# Shaping a minibinder for a phage ABA sandwich domain

The site on this target, a bacterial phage ABA sandwich domain-containing protein, posed a problem of mixed chemistry. Its strands presented methionines and aromatic rings beside loops rich in acidic and polar groups. A partner had to cover greasy surface without leaving buried charges or hydrogen-bonding groups unsatisfied.

Target sequence: MPTQLYSMIMRDGSRHFGGLPQTRLWYDIRDHTEKLAGAKLTGFVTDHVTEAWIDFEYRGYKFSINDQYGEYWFFVEDPTCPDEILAQVLAHYSLLLEGERDGQ

Starting binder, a 76-residue helical protein: SDEEAIADLRKIKEVSIKFFKMIKEGSDPDDISKIAVKLYNLYIDALSKYIDDDLIFKLLKRNYDRFIPIVTFYIQ

This is the structural model for those sequences.
């Protein structure tokens, strides 16, 4: 059973559905979004010093990623987004963030 | 100034890191509440202070809107 999915609903109605370790800078996260087949980067909001928000669309749903307390936090705007799609998103970024250091 | 804004954002980040770490570790609820109050006040002060700085306010507001329910839950 995938144990990485959360169901926490935020003030704006979005769902916080996962977290991954911050092993890369947010510029790498932004670039990795372009490698998810069918995803489209829709926003990148950052002061270039303390934090960033990365926004993208995937499979008809809107997602955002933010770096918080040593982790990237993953949000989907529509909390009814199917878990299968959420798991695909987390798996994609897990390759980068928890990925094969030996494969570098 | 840019330096002052970055310092204020760094302080918020430092306190937020401590807050979430204490929650993850199961720290004393009274101690978590103290940090939550500090974090809440830092957000409110910064939102007011930087209301006319489009980039800084946008970052602060997104963080506030996404995390405030968690923060206020622990204020008790």
């Amino acid at each position: 059973m995938p144990t990485q999915l959360y169901s926490m609903i935020m003030r704006d109605g979005s769902r916080h559905f996962g977290g991954l370790p911050q092993t890369r800078l947010w510029y790498d996260i932004r670039d990795h979004t372009e490698k998810l087949a069918g995803a489209k980067l829709t926003g990148f909001v950052t002061d270039h010093v303390t934090e960033a928000w990365i926004d993208f669309e995937y499979r008809g749903y809107k997602f955002s990623i933010n770096d918080q307390y040593g982790e990237y936090w993953f949000f989907v705007e529509d909390p009814t987004c199917p878990d299968e799609i959420l798991a695909q998103v987390l798996a994609h970024y897990s390759l980068l963030l928890e990925g094969e250091r030996d494969g570098q | 100034s840019d330096e002052e804004a970055i310092a204020d954002l760094r302080k918020i980040k430092e306190v937020s890191i401590k807050f979430f770490k204490m929650i993850k570790e199961g720290s004393d609820p009274d101690d978590i509440s103290k940090i939550a109050v500090k974090l809440y006040n830092l957000y409110i002060d910064a939102l007011s202070k930087y209301i006319d700085d489009d980039l800084i306010f946008k970052l602060l507001k997104r963080n506030y809107d996404r995390f405030i329910p968690i923060v206020t839950f622990y204020i008790q």

All structures and binding outcomes here were computed, and none was measured in the laboratory. Each variant was compared with the parent sequence, meaning the best design up to that point. Every substitution was in the binder.

## R62Y

R62Y replaced an arginine in helix 3 with an aromatic ring. The starting binder could not be placed reliably on the target, so the arginine had no assignable partners. With R62Y, the binder was predicted to bind less tightly. Its placement stayed uncertain, leaving the loss unexplained.

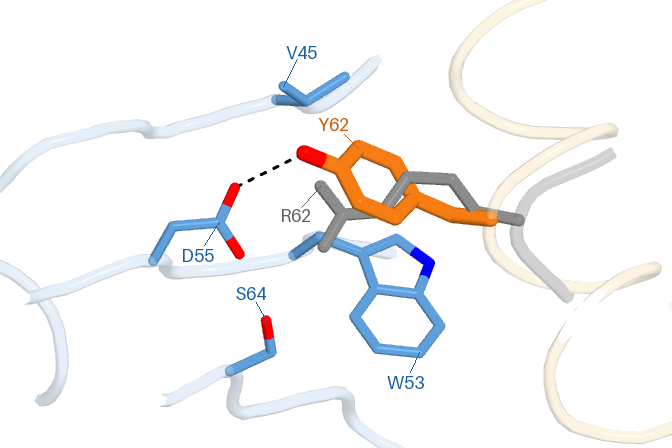
R62Y near target Trp53, Asp55 and Ser64, with the old side chain gray, the new one orange and target residues blue. Dashes in these pictures mark polar contacts in a single prediction; some don't hold up in repeat predictions, and the text doesn't count them.

## Y64F

Y64F removed the hydroxyl from a helix 3 tyrosine whose contacts were likewise unknown. Predicted binding moved in neither direction. The complex remained undefined, and the tyrosine stayed.

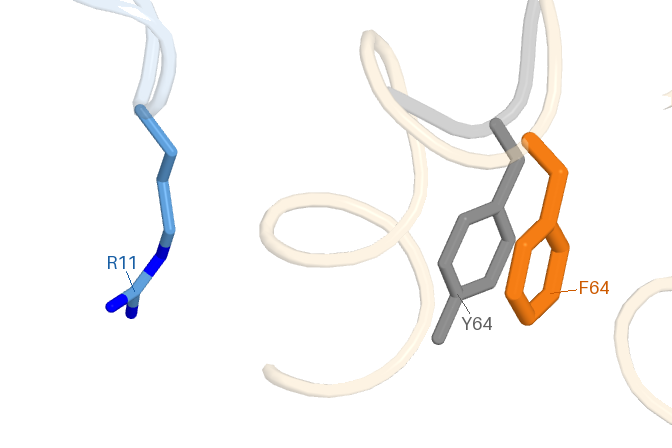
Y64F near target Arg11.

## L9I

L9I moved the branch point of a helix 1 leucine, also without known partners. Modelled binding strength was lower than for the parent sequence. No dependable complex emerged, although isoleucine generally suits helices less well.

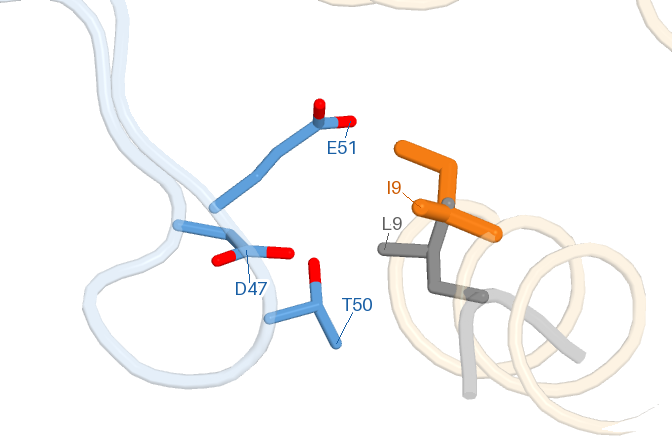
L9I near target Asp47, Thr50 and Glu51.

## L59S

L59S exchanged a helix 3 leucine of undetermined contacts for a small polar residue. Introducing it lowered predicted binding. Lost hydrophobic surface was a plausible cause, but the binder's position was still unresolved.

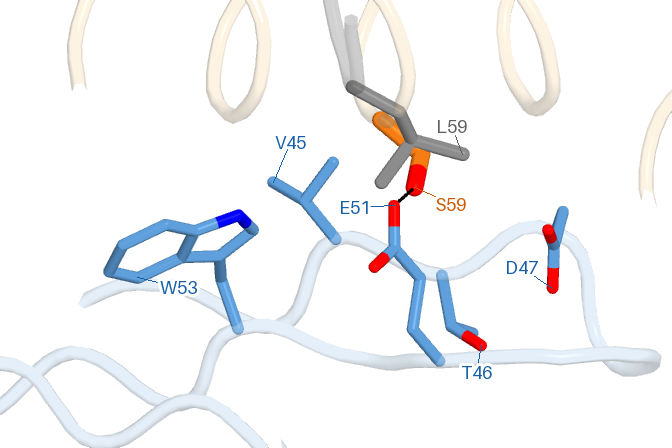
L59S near target Val45, Thr46, Asp47 and Glu51.

## R66D

R66D reversed the charge of Arg66 in helix 3, whose partners were also undefined. The computed outcome was a less stable complex. No trustworthy arrangement appeared to explain it.

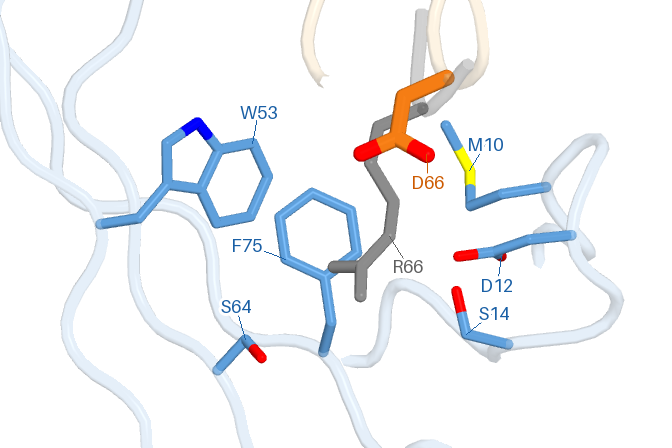
R66D near target Met10, Asp12, Trp53 and Phe75.

## R66V

R66V put a compact hydrophobic residue in place of the same arginine. With it, the binder was predicted to hold the target more tightly. A defined complex appeared, with Val66 against target Met10, Trp53 and Phe75. That greasy patch probably disfavored either charge, which would also account for the aspartate result. R66V was carried forward.

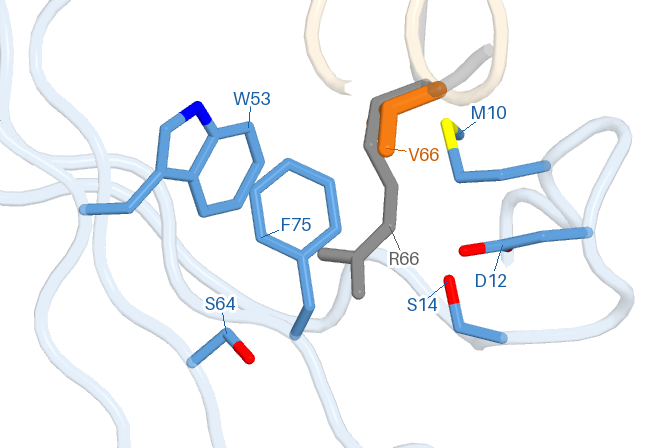
R66V near target Met10, Trp53 and Phe75.

## N63D

N63D made an acid of Asn63 in helix 3, which had hydrogen-bonded to target Glu51 and Trp53. Predicted binding went sharply downward, and the binder lost its defined position. Aspartate likely failed because it lacked the amide's hydrogen-bond donor and brought negative charge beside Glu51.

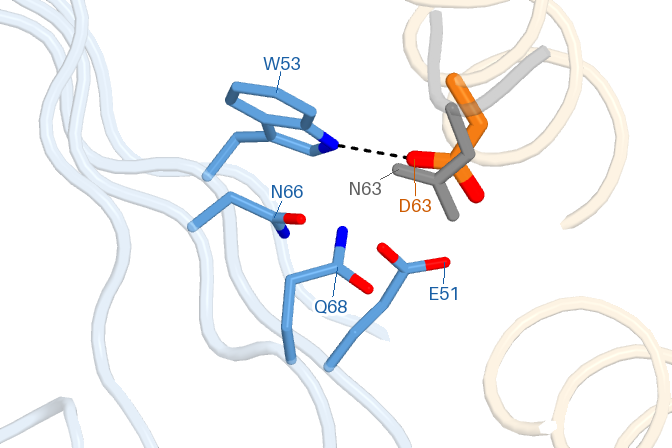
N63D near target Glu51 and Trp53.

## F20S+L59N

F20S+L59N made two hydrophobic positions polar. Phe20 in helix 1 had rested against target Tyr69, Glu71 and Trp73, and Leu59 against target Val45, Asp47 and Glu51. Modelled binding strength fell far below that of the parent sequence. The complex again became undefined. Reduced nonpolar contact was a likely cause, but the two effects could not be separated.

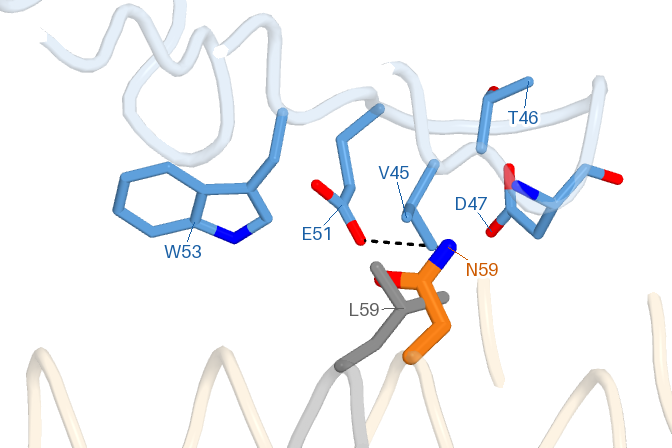
L59N near target Val45, Asp47 and Glu51.

## F20M

F20M placed a flexible thioether chain where the ring had met target Tyr69, Glu71 and Trp73. Introducing it greatly raised predicted binding. Met20 kept both aromatic partners and left Glu71. Elsewhere, binder Arg10 left target Thr50, binder Phe19 left target Tyr69, and binder Ser16 lost its hydrogen bond to target Gln68. These losses did not explain the gain, though relief of crowding by the rigid ring might. F20M was kept.

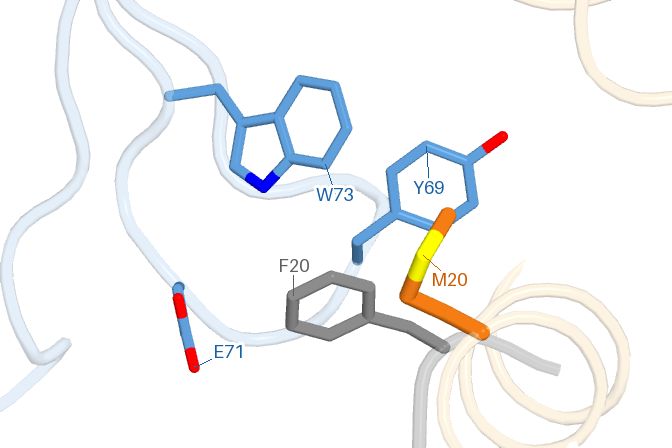
F20M near target Tyr69, Glu71 and Trp73.

## D65Q

D65Q neutralized a helix 3 aspartate that only grazed target Arg11. The computed complex was strongly destabilized. Gln65 was equally peripheral, but the Arg10, Ser16 and Phe19 interactions lost with F20M returned, while binder Tyr43 lost its hydrogen bond to target Gln68. The binder may have shifted as a whole, since nothing local explained the drop.

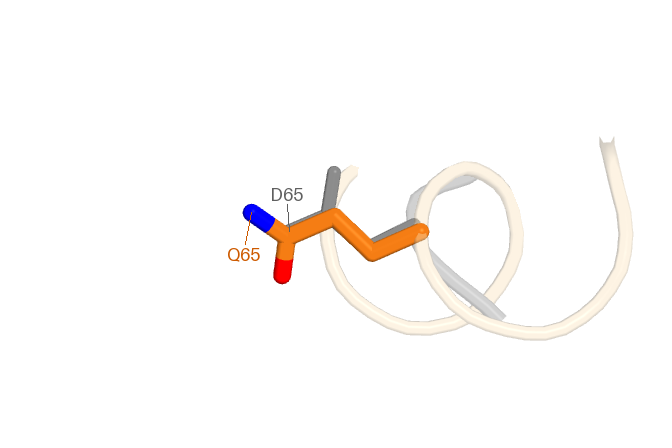
D65Q, with no target residue close enough to be drawn.

## P69S

P69S replaced a helix 3 proline that lay against target Arg11. With serine, the binder was expected to bind more tightly. Ser69 touched target Met10 and hydrogen-bonded to the Arg11 backbone. Among other shifts, binder Asn63 gained a hydrogen bond to target Gln68, and binder Phe67 left target Trp53. Serine's hydrogen-bonding ability and release of proline's backbone constraint could both have helped. P69S joined the parent sequence.

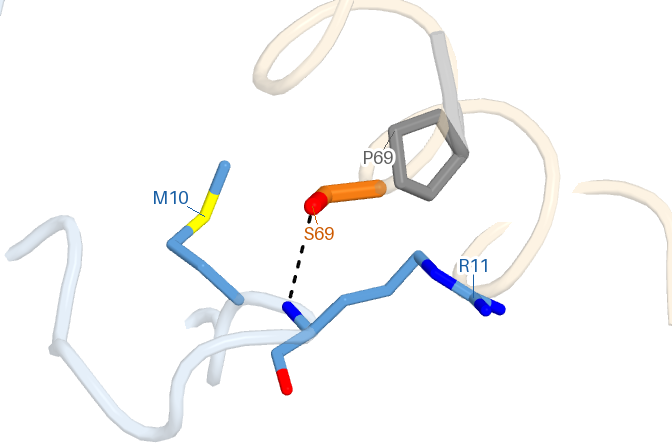
P69S near target Met10 and Arg11.

## I68L+I70L

I68L+I70L reshaped two helix 3 side chains. Ile68 had touched target Arg11, and Ile70 target Tyr69 and Trp73. Predicted binding moved upward. Both leucines kept those partners, and Leu70 also reached target Met8. Binder Met20 regained target Tyr69, and binder Ser69 settled against target Arg11. Better fit or helix preference may have contributed, but neither substitution was tested alone. Both were retained.

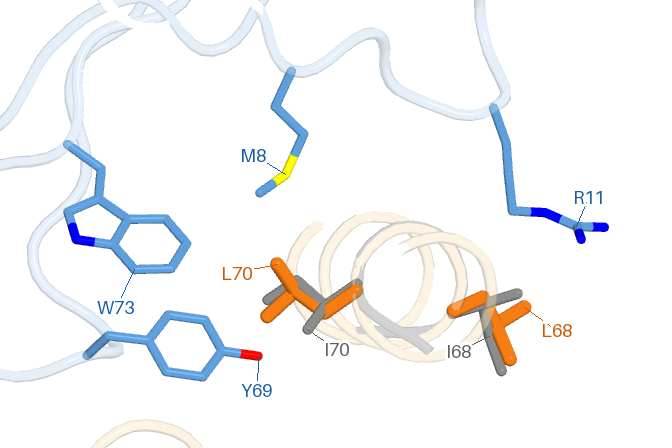
I68L+I70L near target Met8, Arg11, Tyr69 and Trp73.

## M20N+D65Q

M20N+D65Q installed two amides. Met20 had contacted target Tyr69 and Trp73, while Asp65 now had no persistent partner. Modelled binding strength was about level with the parent sequence. Asn20 kept both aromatic contacts, Gln65 brushed target Arg11, and binder Val66 gained target Trp73. Position 20 thus seemed able to accept a polar residue that still reached the rings. The pair was not adopted.

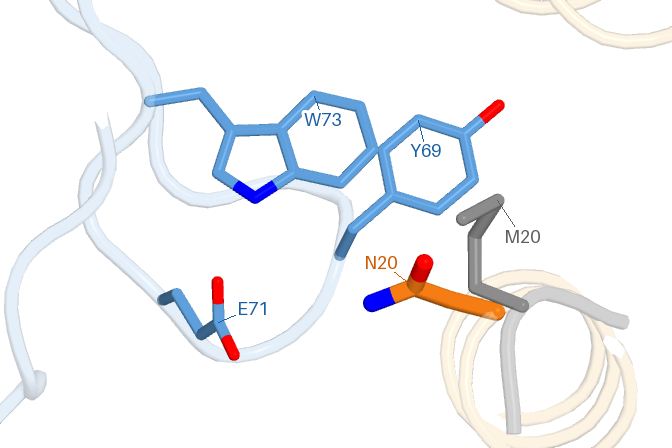
M20N near target Tyr69 and Trp73.

## K13F+S16D

K13F+S16D altered two polar residues in helix 1. Lys13 had formed a salt bridge with target Asp67, hydrogen-bonded to the backbone of target Thr50 and Asp67, and touched target Gln68. Ser16 had hydrogen-bonded to that glutamine and lain beside target Tyr69. Introducing the pair lowered predicted binding drastically.

Phe13 kept only the Gln68 contact, and Asp16 lost its hydrogen bond and sat near the like charge of target Glu51. Binder Leu9 and Ile17 also left target Thr50 and Gly70, respectively. Removing a cation and adding an anion probably suited these acidic loops poorly, though each substitution's share was unknown.

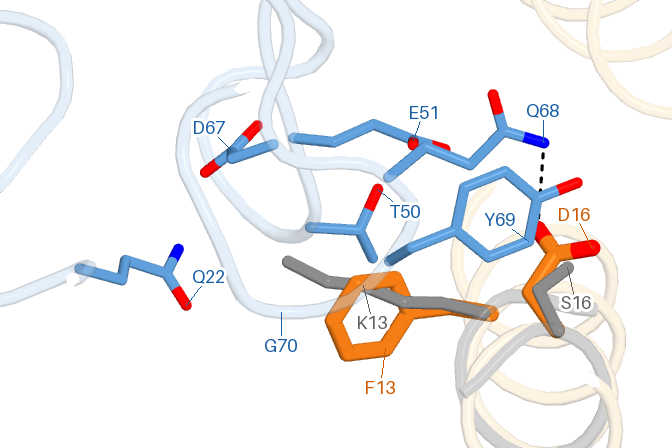
K13F+S16D near target Thr50, Glu51, Asp67 and Gln68.

## D65Q in the later parent sequence

D65Q was applied alone to the parent sequence, where Asp65 made no lasting target contact. The computed stability of the complex was essentially unchanged, and Gln65 found no partner either. The earlier penalty therefore appeared to depend on the surrounding sequence. Asp65 stayed.

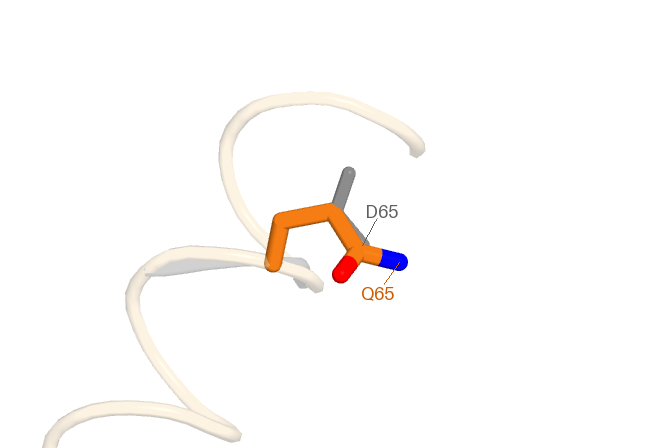
D65Q, with no target residue near enough to be shown.

## L55V

L55V shortened a helix 3 leucine that leaned on target Thr46. With it, the binder was predicted to bind about as tightly. Val55 only skimmed target Val45 and Thr46, and binder Lys58 slipped off Val45. These edge contacts apparently mattered little, and the leucine remained.

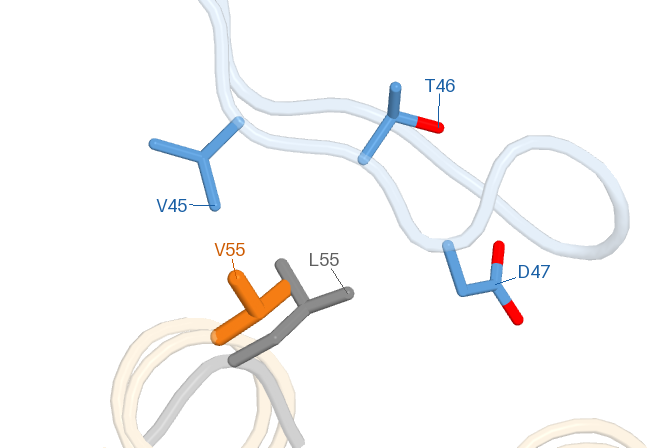
L55V near target Val45 and Thr46.

## T72D

T72D added a negative charge where helix 3 Thr72 had lightly touched target Arg11. Predicted binding showed no clear movement. Asp72 formed a salt bridge with Arg11, while binder Ser69 lost its packing against that residue. The ion pair may only have repaid this loss and the cost of shedding water. It was not kept.

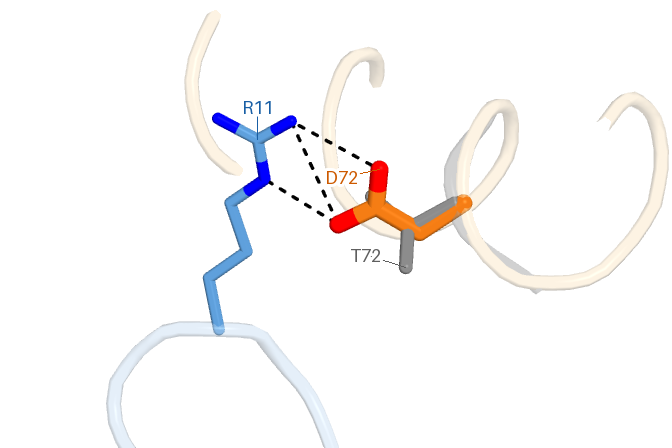
T72D near target Arg11.

## L59A

L59A trimmed the leucine that spanned target Val45, Thr46, Asp47 and Glu51. Modelled binding strength was lower than for the parent sequence. Ala59 held no stable contact. Binder Lys13 and Lys58 stopped packing against target Thr50 and Val45, respectively, although binder Ile6 reached target Asp47. Alongside the serine and asparagine variants, this suggested a need for hydrophobic bulk, so Leu59 stayed.

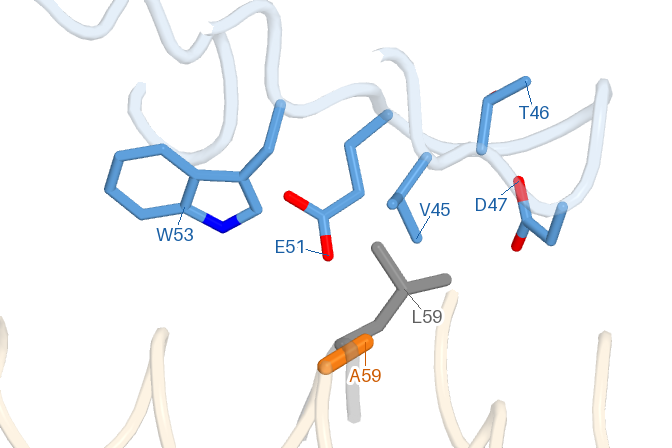
L59A near target Val45, Thr46, Asp47 and Glu51.

## The resulting design

The best design carried F20M+R66V+I68L+P69S+I70L. It had a confidently modelled interface and was predicted to bind far better than the starting binder.

Final sequence: SDEEAIADLRKIKEVSIKFMKMIKEGSDPDDISKIAVKLYNLYIDALSKYIDDDLIFKLLKRNYDVFLSLVTFYIQ

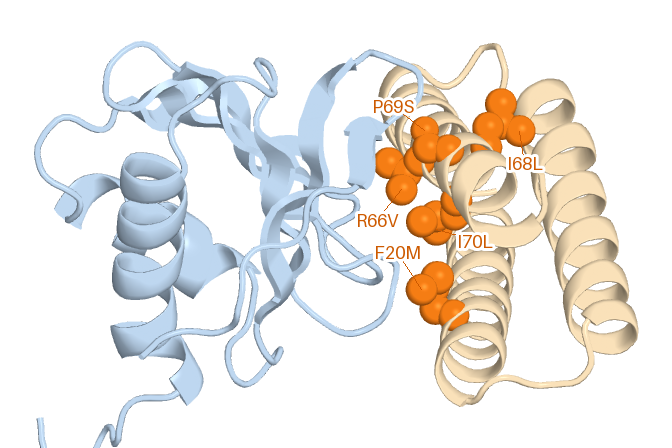
The whole final complex, with the target pale blue, the binder pale orange and side chains that differ from the start as orange spheres.

## What the predictions favored

The predictions favored a nonpolar center supplied by helix 3: a compact hydrophobic residue at binder position 66 against target Met10, Trp53 and Phe75, and leucine at 59 across the Val45 region. Leucines at 68 and 70 were favored as a pair, and serine outperformed proline at 69, where it bonded to the target Arg11 backbone. At position 20, beside target Tyr69 and Trp73, methionine was preferred to phenylalanine, and asparagine was tolerated in a double variant.

Around that center, the models favored hydrogen-bond donors and positive charge facing the target's acids. Binder Asn63 engaged target Glu51 and Trp53, and binder Lys13 paired with target Asp67, while binder Ser16 and Tyr43 bonded to target Gln68. Binder Arg62 and Lys24 formed salt bridges with target Asp55 and Glu71, respectively, though Lys24 was never varied.

The predictions argued against charge at 66, an acid at 63, small residues at 59, and the combined loss of Lys13 and Ser16. Substitutions at 55 and 72 offered no computed gain, even with an added salt bridge, and glutamine at 65 was neutral at best.